The target was a DUF6948 domain-containing protein from an unclassified Prevotella, possibly a single domain of it. The binder was a 63-residue minibinder.

Target sequence: MEAIKKLIGKKVIVRSYGAGVFFGTLNEVEKCEDKYTVELLNCRRLWQWAGACSITQLAVDGTKKPNECRFTITEKSIVVASVIEIHECSKDAVKSIESVDEWKQ

Starting binder: MKRYRVYPFSPYLIPAGIYTEEELIRLLFPPEMMNLSEEEYRRAIEAMKKGNHEQGVIVEVEN

Co-folded model of the target and the binder:
Amino acid sequence: MEAIKKLIGKKVIVRSYGAGVFFGTLNEVEKCEDKYTVELLNCRRLWQWAGACSITQLAVDGTKKPNECRFTITEKSIVVASVIEIHECSKDAVKSIESVDEWKQ
Amino acid sequence: MKRYRVYPFSPYLIPAGIYTEEELIRLLFPPEMMNLSEEEYRRAIEAMKKGNHEQGVIVEVEN
Repeated sequence: MEAIKKLIGKKVIVRSYGAGVFFGTLNEVEKCEDKYTVELLNCRRLWQWAGACSITQLAVDGTKKPNECRFTITEKSIVVASVIEIHECSKDAVKSIESVDEWKQ
Repeated sequence: MKRYRVYPFSPYLIPAGIYTEEELIRLLFPPEMMNLSEEEYRRAIEAMKKGNHEQGVIVEVEN
């Protein structure tokens, strides 16, 4: 059983080679050689973060400085190509990330 | 005037090179957002120094 299938339906942070870092619910996955194309539901781009030293810590602990993060508004669905890493978020991290104000004009 | 070497996380992001602070801010933010506060701009620079930014990591270079 592929590890990525265990993550379907869970809140994840993904890193795409070239597109950036995203938080959302993992819904559909397609393997493309050594990378994945994924659909994320209720997705926010994590443009800039603070209060965590890495996206690994962000996925485990969330942010200690939500006001210094810049996470976009929530999109219903996005397809992200060239995904190279997928992190399952802890329940505490999900609450923390979702508490960050939407970065918009 | 501070300058930074950019190490992008991929070739599709800000090109590798040396930039002044002003140049880097113009690359990070769309033109309609160029009136952000000094604090907002400083936070973006500090995030990039730590690699806590989607674009990559930067290192301050000596003049």

The site consisted mostly of target loops, bearing Tyr17, Trp47, Trp49 and Trp103, with Arg45 supplying a positive charge. All structures and binding outcomes here were computed, not measured.

## Round 1: positions 53 and 54

The pair p.His53Asn/p.Glu54Tyr was predicted to weaken binding. Binder His53 had rested against target Trp47 and Gln48, while Glu54 formed a salt bridge with target Arg45. The variant had no reliable pose. Losing that charge pair may have mattered, but neither substitution was tested alone.

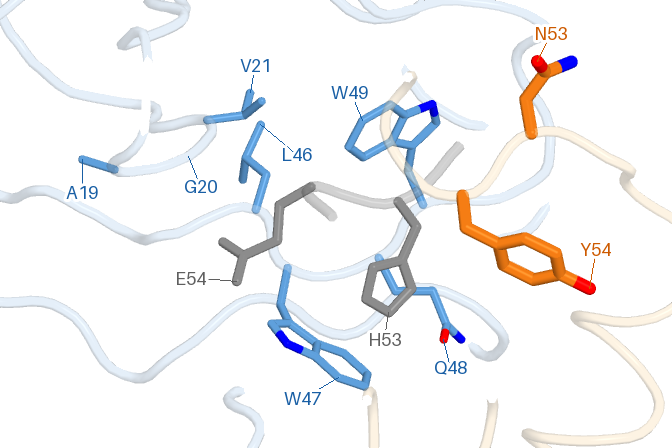
Substitutions p.His53Asn/p.Glu54Tyr overlaid on the earlier pose, with old side chains gray, new ones orange and target residues, including Trp47 and Gln48, blue. Here and below, any dashes link polar atoms that lie close in one sampled model; some don't hold up in repeat predictions, and the text doesn't count them.

## Round 2: positions 44 and 51

Together, p.Ala44Glu/p.Gly51Lys were predicted to be harmful. Binder Ala44, in the second helix, had grazed target Gln48, and loop residue Gly51 had grazed target Trp49. Larger, charged side chains may have crowded these spots, though no dependable pose emerged.

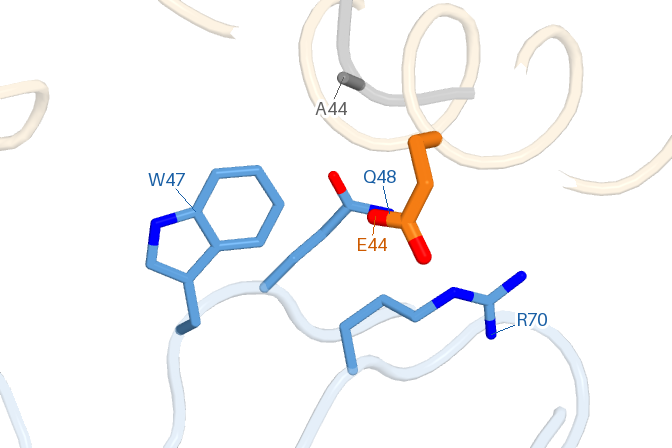
Substitution p.Ala44Glu overlaid on the earlier pose, near target Trp47, Gln48 and Arg70.

## Round 3: position 54

Substitution p.Glu54Asp was predicted to be harmless, leaving binding about the same. The shorter acid kept the salt bridge to target Arg45 and the backbone hydrogen bond to Trp47, and also nestled against Gly20 and Val21. Either length apparently served. The working design stayed unchanged.

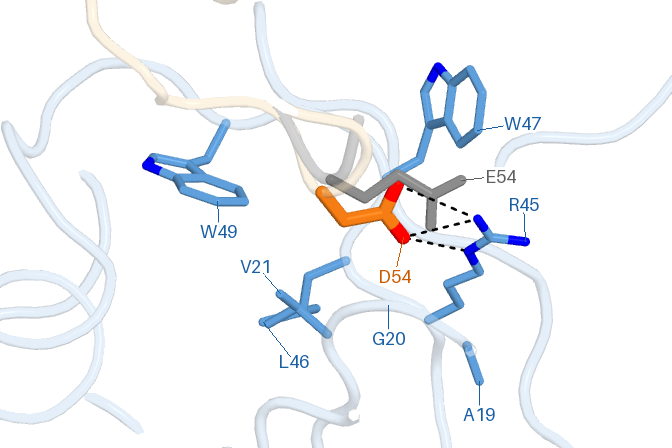
Substitution p.Glu54Asp with target Gly20, Val21, Arg45 and Trp47.

## Round 4: positions 9 and 51

The combination p.Phe9Glu/p.Gly51Asp was predicted to diminish binding. Binder Phe9 had brushed target Arg15 and Tyr17. Although glutamate can pair with arginine, the variant could not be placed with confidence. Losing the ring or the flexible glycine could have been responsible.

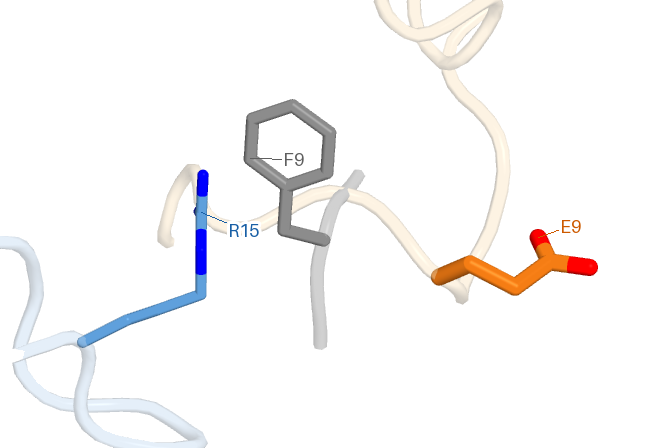
Substitution p.Phe9Glu overlaid on the earlier pose, beside target Arg15.

## Round 5: position 34

Substitution p.Met34Lys was predicted to strengthen binding and entered the working design. In this binder loop, methionine had made no consistent target contact, and lysine only skimmed target Gln105. Lysine generally suits exposed positions, but so faint a contact did not explain the gain.

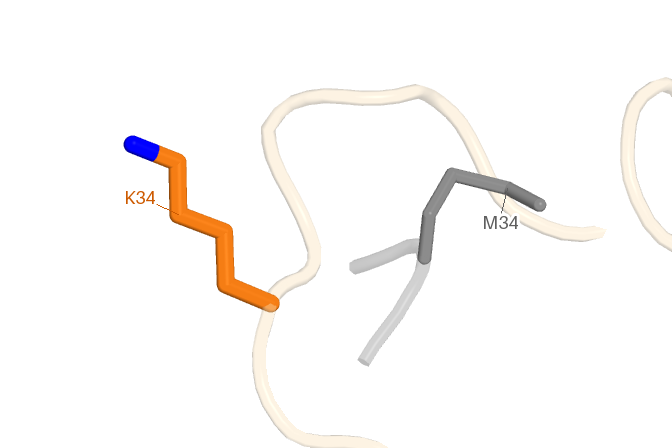
Substitution p.Met34Lys, with the old binder overlaid on the new pose and no target residue close enough to draw.

## Round 6: position 52

With p.Asn52His, binding was predicted to stay about level, and the substitution was not adopted. Binder Asn52 had lain against target Trp49, making backbone and side-chain hydrogen bonds to it and another to the backbone of target Ala52. Histidine kept the packing and backbone pairing but traded the other bonds for contacts with target Cys53, which perhaps compensated.

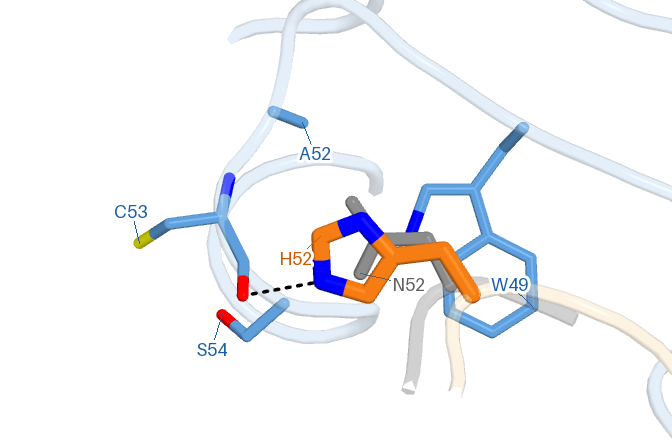
Substitution p.Asn52His with target Trp49, Ala52 and Cys53.

## Round 7: position 28

Substitution p.Leu28Tyr was predicted to be harmful. Leu28, in the binder's first helix, had leaned on target Trp47. The tyrosine variant lacked a trustworthy pose, possibly because a longer, rigid side chain fitted poorly there.

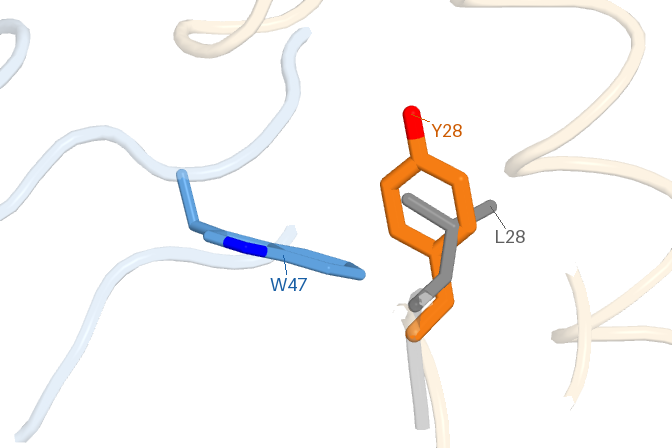
Substitution p.Leu28Tyr beside target Trp47.

## Round 8: position 52

Substitution p.Asn52Asp was predicted to weaken binding, and left no credible pose. Aspartate resembles asparagine in shape, but is charged and cannot donate a side-chain hydrogen bond. It may therefore have been a poor partner for target Trp49 and the backbone of target Ala52.

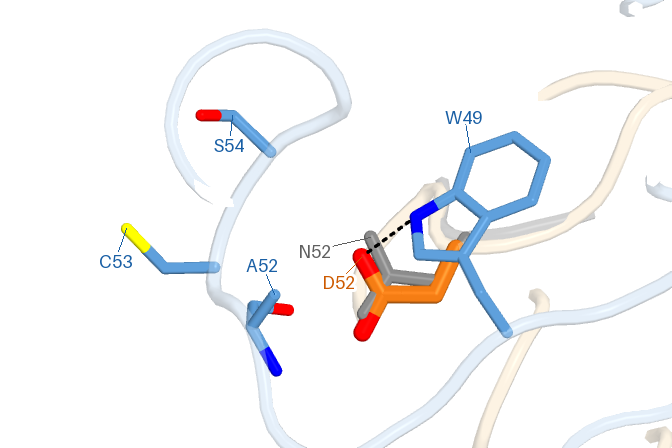
Substitution p.Asn52Asp with target Trp49, Ala52 and Cys53.

## Round 9: positions 13 and 40

The pair p.Leu13Glu/p.Glu40Arg was predicted to diminish binding sharply. Binder Leu13 had lightly touched target Gly18, and Glu40 had formed a salt bridge with target Arg70. Repulsion between arginines or loss of the hydrophobic leucine could have contributed, but the pose was too uncertain to say.

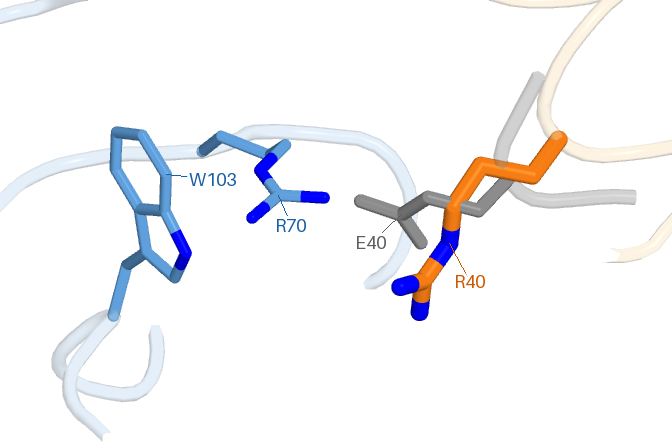
Substitution p.Glu40Arg with target Arg70 and Trp103.

## Round 10: positions 9 and 54

Combined, p.Phe9Tyr/p.Glu54Asp were predicted to boost binding, and both were kept. Binder Tyr9, like phenylalanine, only brushed target Arg15 and Tyr17. Asp54 repeated its round 3 contacts and added a hydrogen bond to the backbone of target Val21. Aspartate alone had been neutral, but before Lys34 arrived, so the credit could not be assigned.

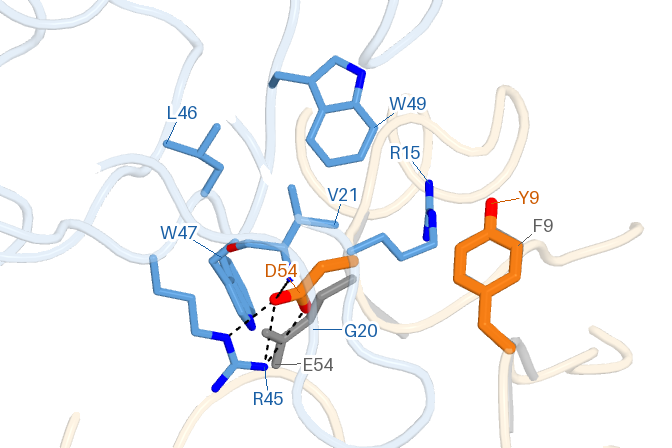
Substitutions p.Phe9Tyr/p.Glu54Asp with target Arg15, Val21, Arg45 and Trp47.

## Round 11: positions 29 and 47

The pair p.Phe29Leu/p.Ala47His was predicted to be helpful and joined the working design. Binder Leu29 gave up phenylalanine's contacts with target Trp47 and Trp103, while binder Pro30 settled against Trp47. Binder His47 kept alanine's contact with target Gln48, reached Ala50 and hydrogen-bonded to Glu68. These gains may have outweighed the losses, which included the salt bridge to target Arg70.

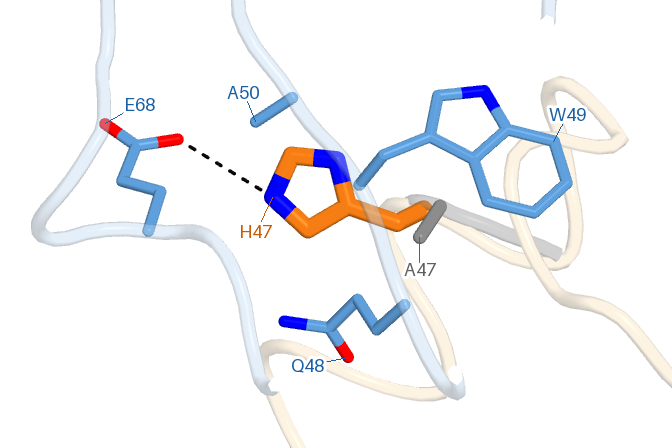
Substitution p.Ala47His with target Gln48, Ala50 and Glu68.

## Round 12: position 52

Substitution p.Asn52Lys was predicted to weaken binding. Lysine retained the packing and backbone pairing with target Trp49 but lost the side-chain hydrogen bond, perhaps being too long and flexible to reproduce it. Binder His47 also lost its bond to target Glu68.

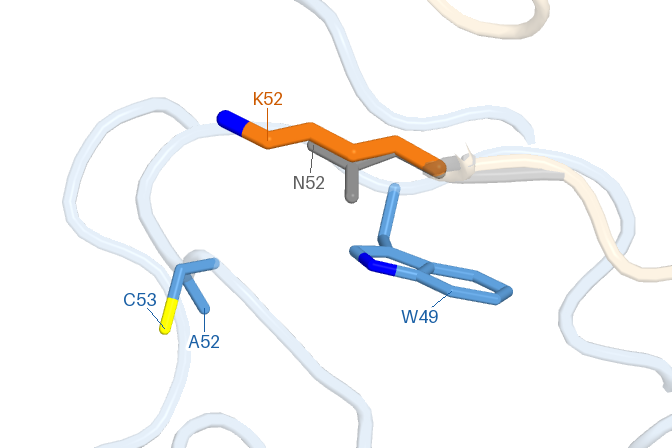
Substitution p.Asn52Lys with target Trp49, Ala52 and Cys53.

## Round 13: position 12

Substitution p.Tyr12Leu was predicted to strengthen binding and was carried forward. Both residues lay against target Tyr17 and Gly18, so the contacts offered no explanation, beyond showing that this binder loop could pack there without a ring at position 12.

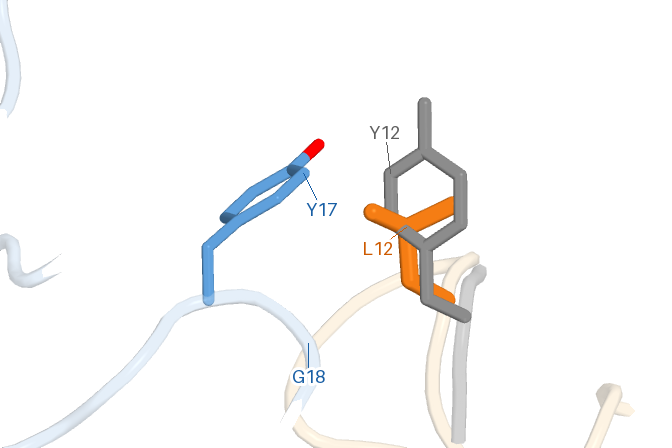
Substitution p.Tyr12Leu with target Tyr17 and Gly18.

## Round 14: positions 9 and 52

Together, p.Tyr9Trp/p.Asn52Gly were predicted to be harmful. Binder Trp9 merely grazed target Arg15, as tyrosine had. Gly52 kept only the backbone bond to target Trp49, losing the packing and side-chain bond. That loss was a plausible cause, though it was not isolated.

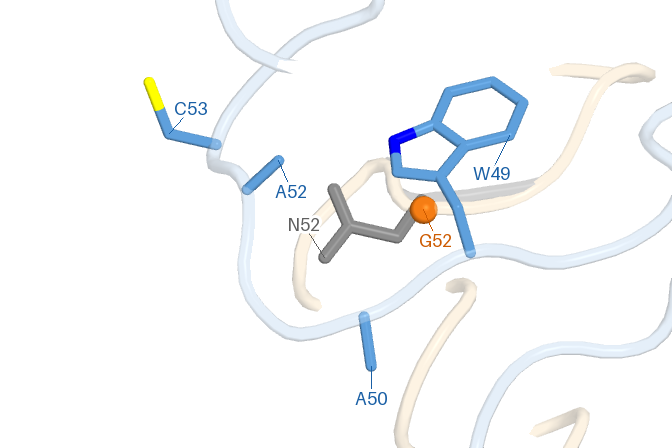
Substitution p.Asn52Gly with target Trp49, Ala50 and Ala52.

## Round 15: position 52

On the current working design, p.Asn52His was predicted to diminish binding greatly. Histidine again reached target Cys53 and lost the side-chain bond to Trp49, but now made no hydrogen bond to Cys53. Binder Leu12 and Met33 also lost contacts. The contrast with round 6 suggested that tolerance depended on the surrounding sequence.

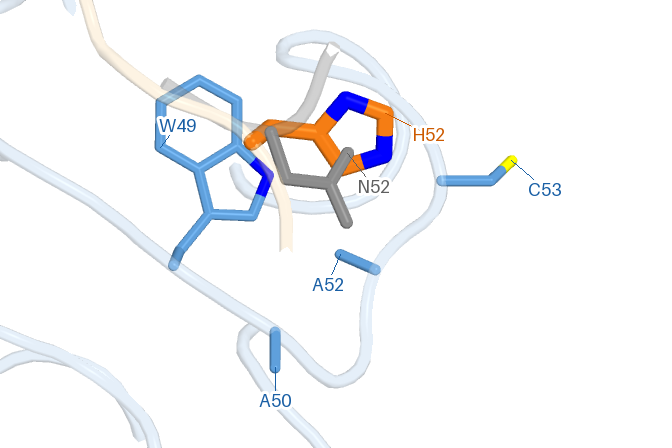
Substitution p.Asn52His with target Trp49, Ala50 and Cys53.

## Round 16: position 10

Substitution p.Ser10Ala was predicted to boost binding and was retained. Binder Ser10 had hydrogen-bonded to the backbone of target Tyr17, whereas alanine lightly touched target Ser16 through Gly20. Neighboring Tyr9 gained a backbone hydrogen bond to target Arg15 and packed against Arg15 and Trp49. The loop may have seated better, offsetting losses that included the bond from binder His47 to target Glu68.

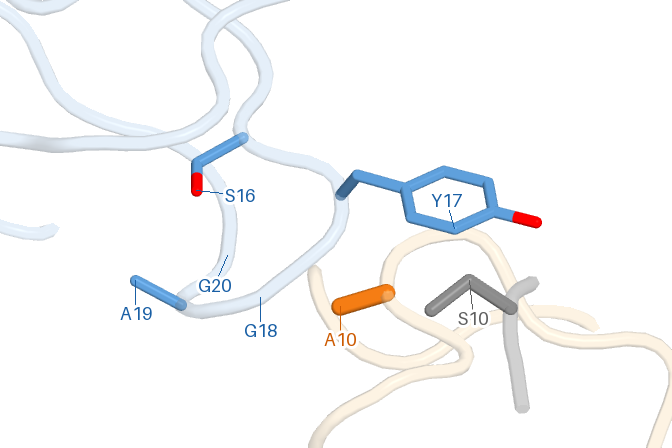
Substitution p.Ser10Ala with target Ser16 through Gly20.

## Round 17: position 52

With Ala10 present, p.Asn52His was predicted to be strongly harmful. Histidine preserved the hydrogen bond to the backbone of target Ala52 but lost the side-chain bond to Trp49. Binder Tyr9 lost its backbone bond to target Arg15 and its contact with Trp49, suggesting that the larger residue disturbed the neighboring loop.

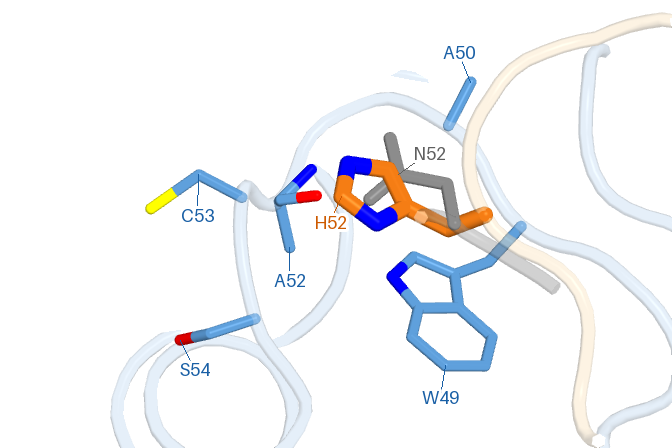
Substitution p.Asn52His with target Trp49, Ala52, Cys53 and Ser54.

## What the predictions favored

The best design, from round 16, carried p.Phe9Tyr/p.Ser10Ala/p.Tyr12Leu/p.Phe29Leu/p.Met34Lys/p.Ala47His/p.Glu54Asp. Its interface was modelled with confidence, and it was predicted to bind far better than the start.

Final binder: MKRYRVYPYAPLLIPAGIYTEEELIRLLLPPEMKNLSEEEYRRAIEHMKKGNHDQGVIVEVEN

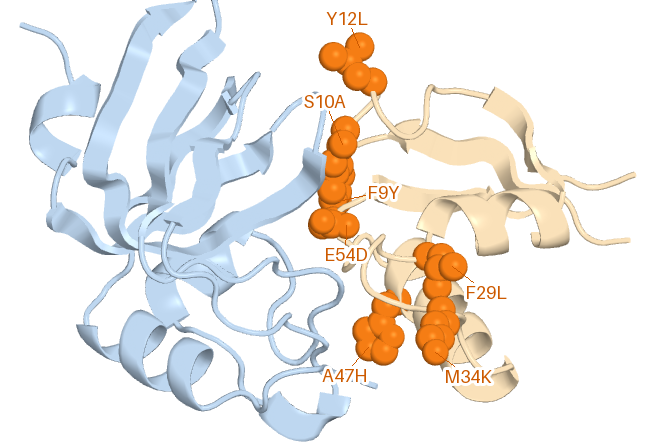
The final complex, with the target pale blue, the binder pale orange and side chains differing from the start as orange spheres.

The predictions favored a binder loop at positions 52 to 54 paired with the backbone of target Trp47 and Trp49. No replacement improved on Asn52, a compact, neutral hydrogen-bonding residue. His53 lay against target Trp47, and an acid at 54 met target Arg45.

Along target Arg15 to Ala19, they favored binder Tyr9, a small Ala10 and nonpolar Pro11, Leu12 and Leu13. Binder Leu28, Pro30, Met33, Leu36 and Ala44 surrounded target Trp47 and Trp103, while Lys34 lay by target Gln105 and His47 by Gln48. Polar contacts to target Glu68 and Arg70 appeared dispensable.

The clearest choices to avoid were tyrosine at binder position 28 and charged residues at 52, along with histidine there in later designs. Tyrosine at 54, glycine at 52 and new charges at 9, 13, 40, 44 or 51 fared poorly only in pairs, so their individual effects remained uncertain.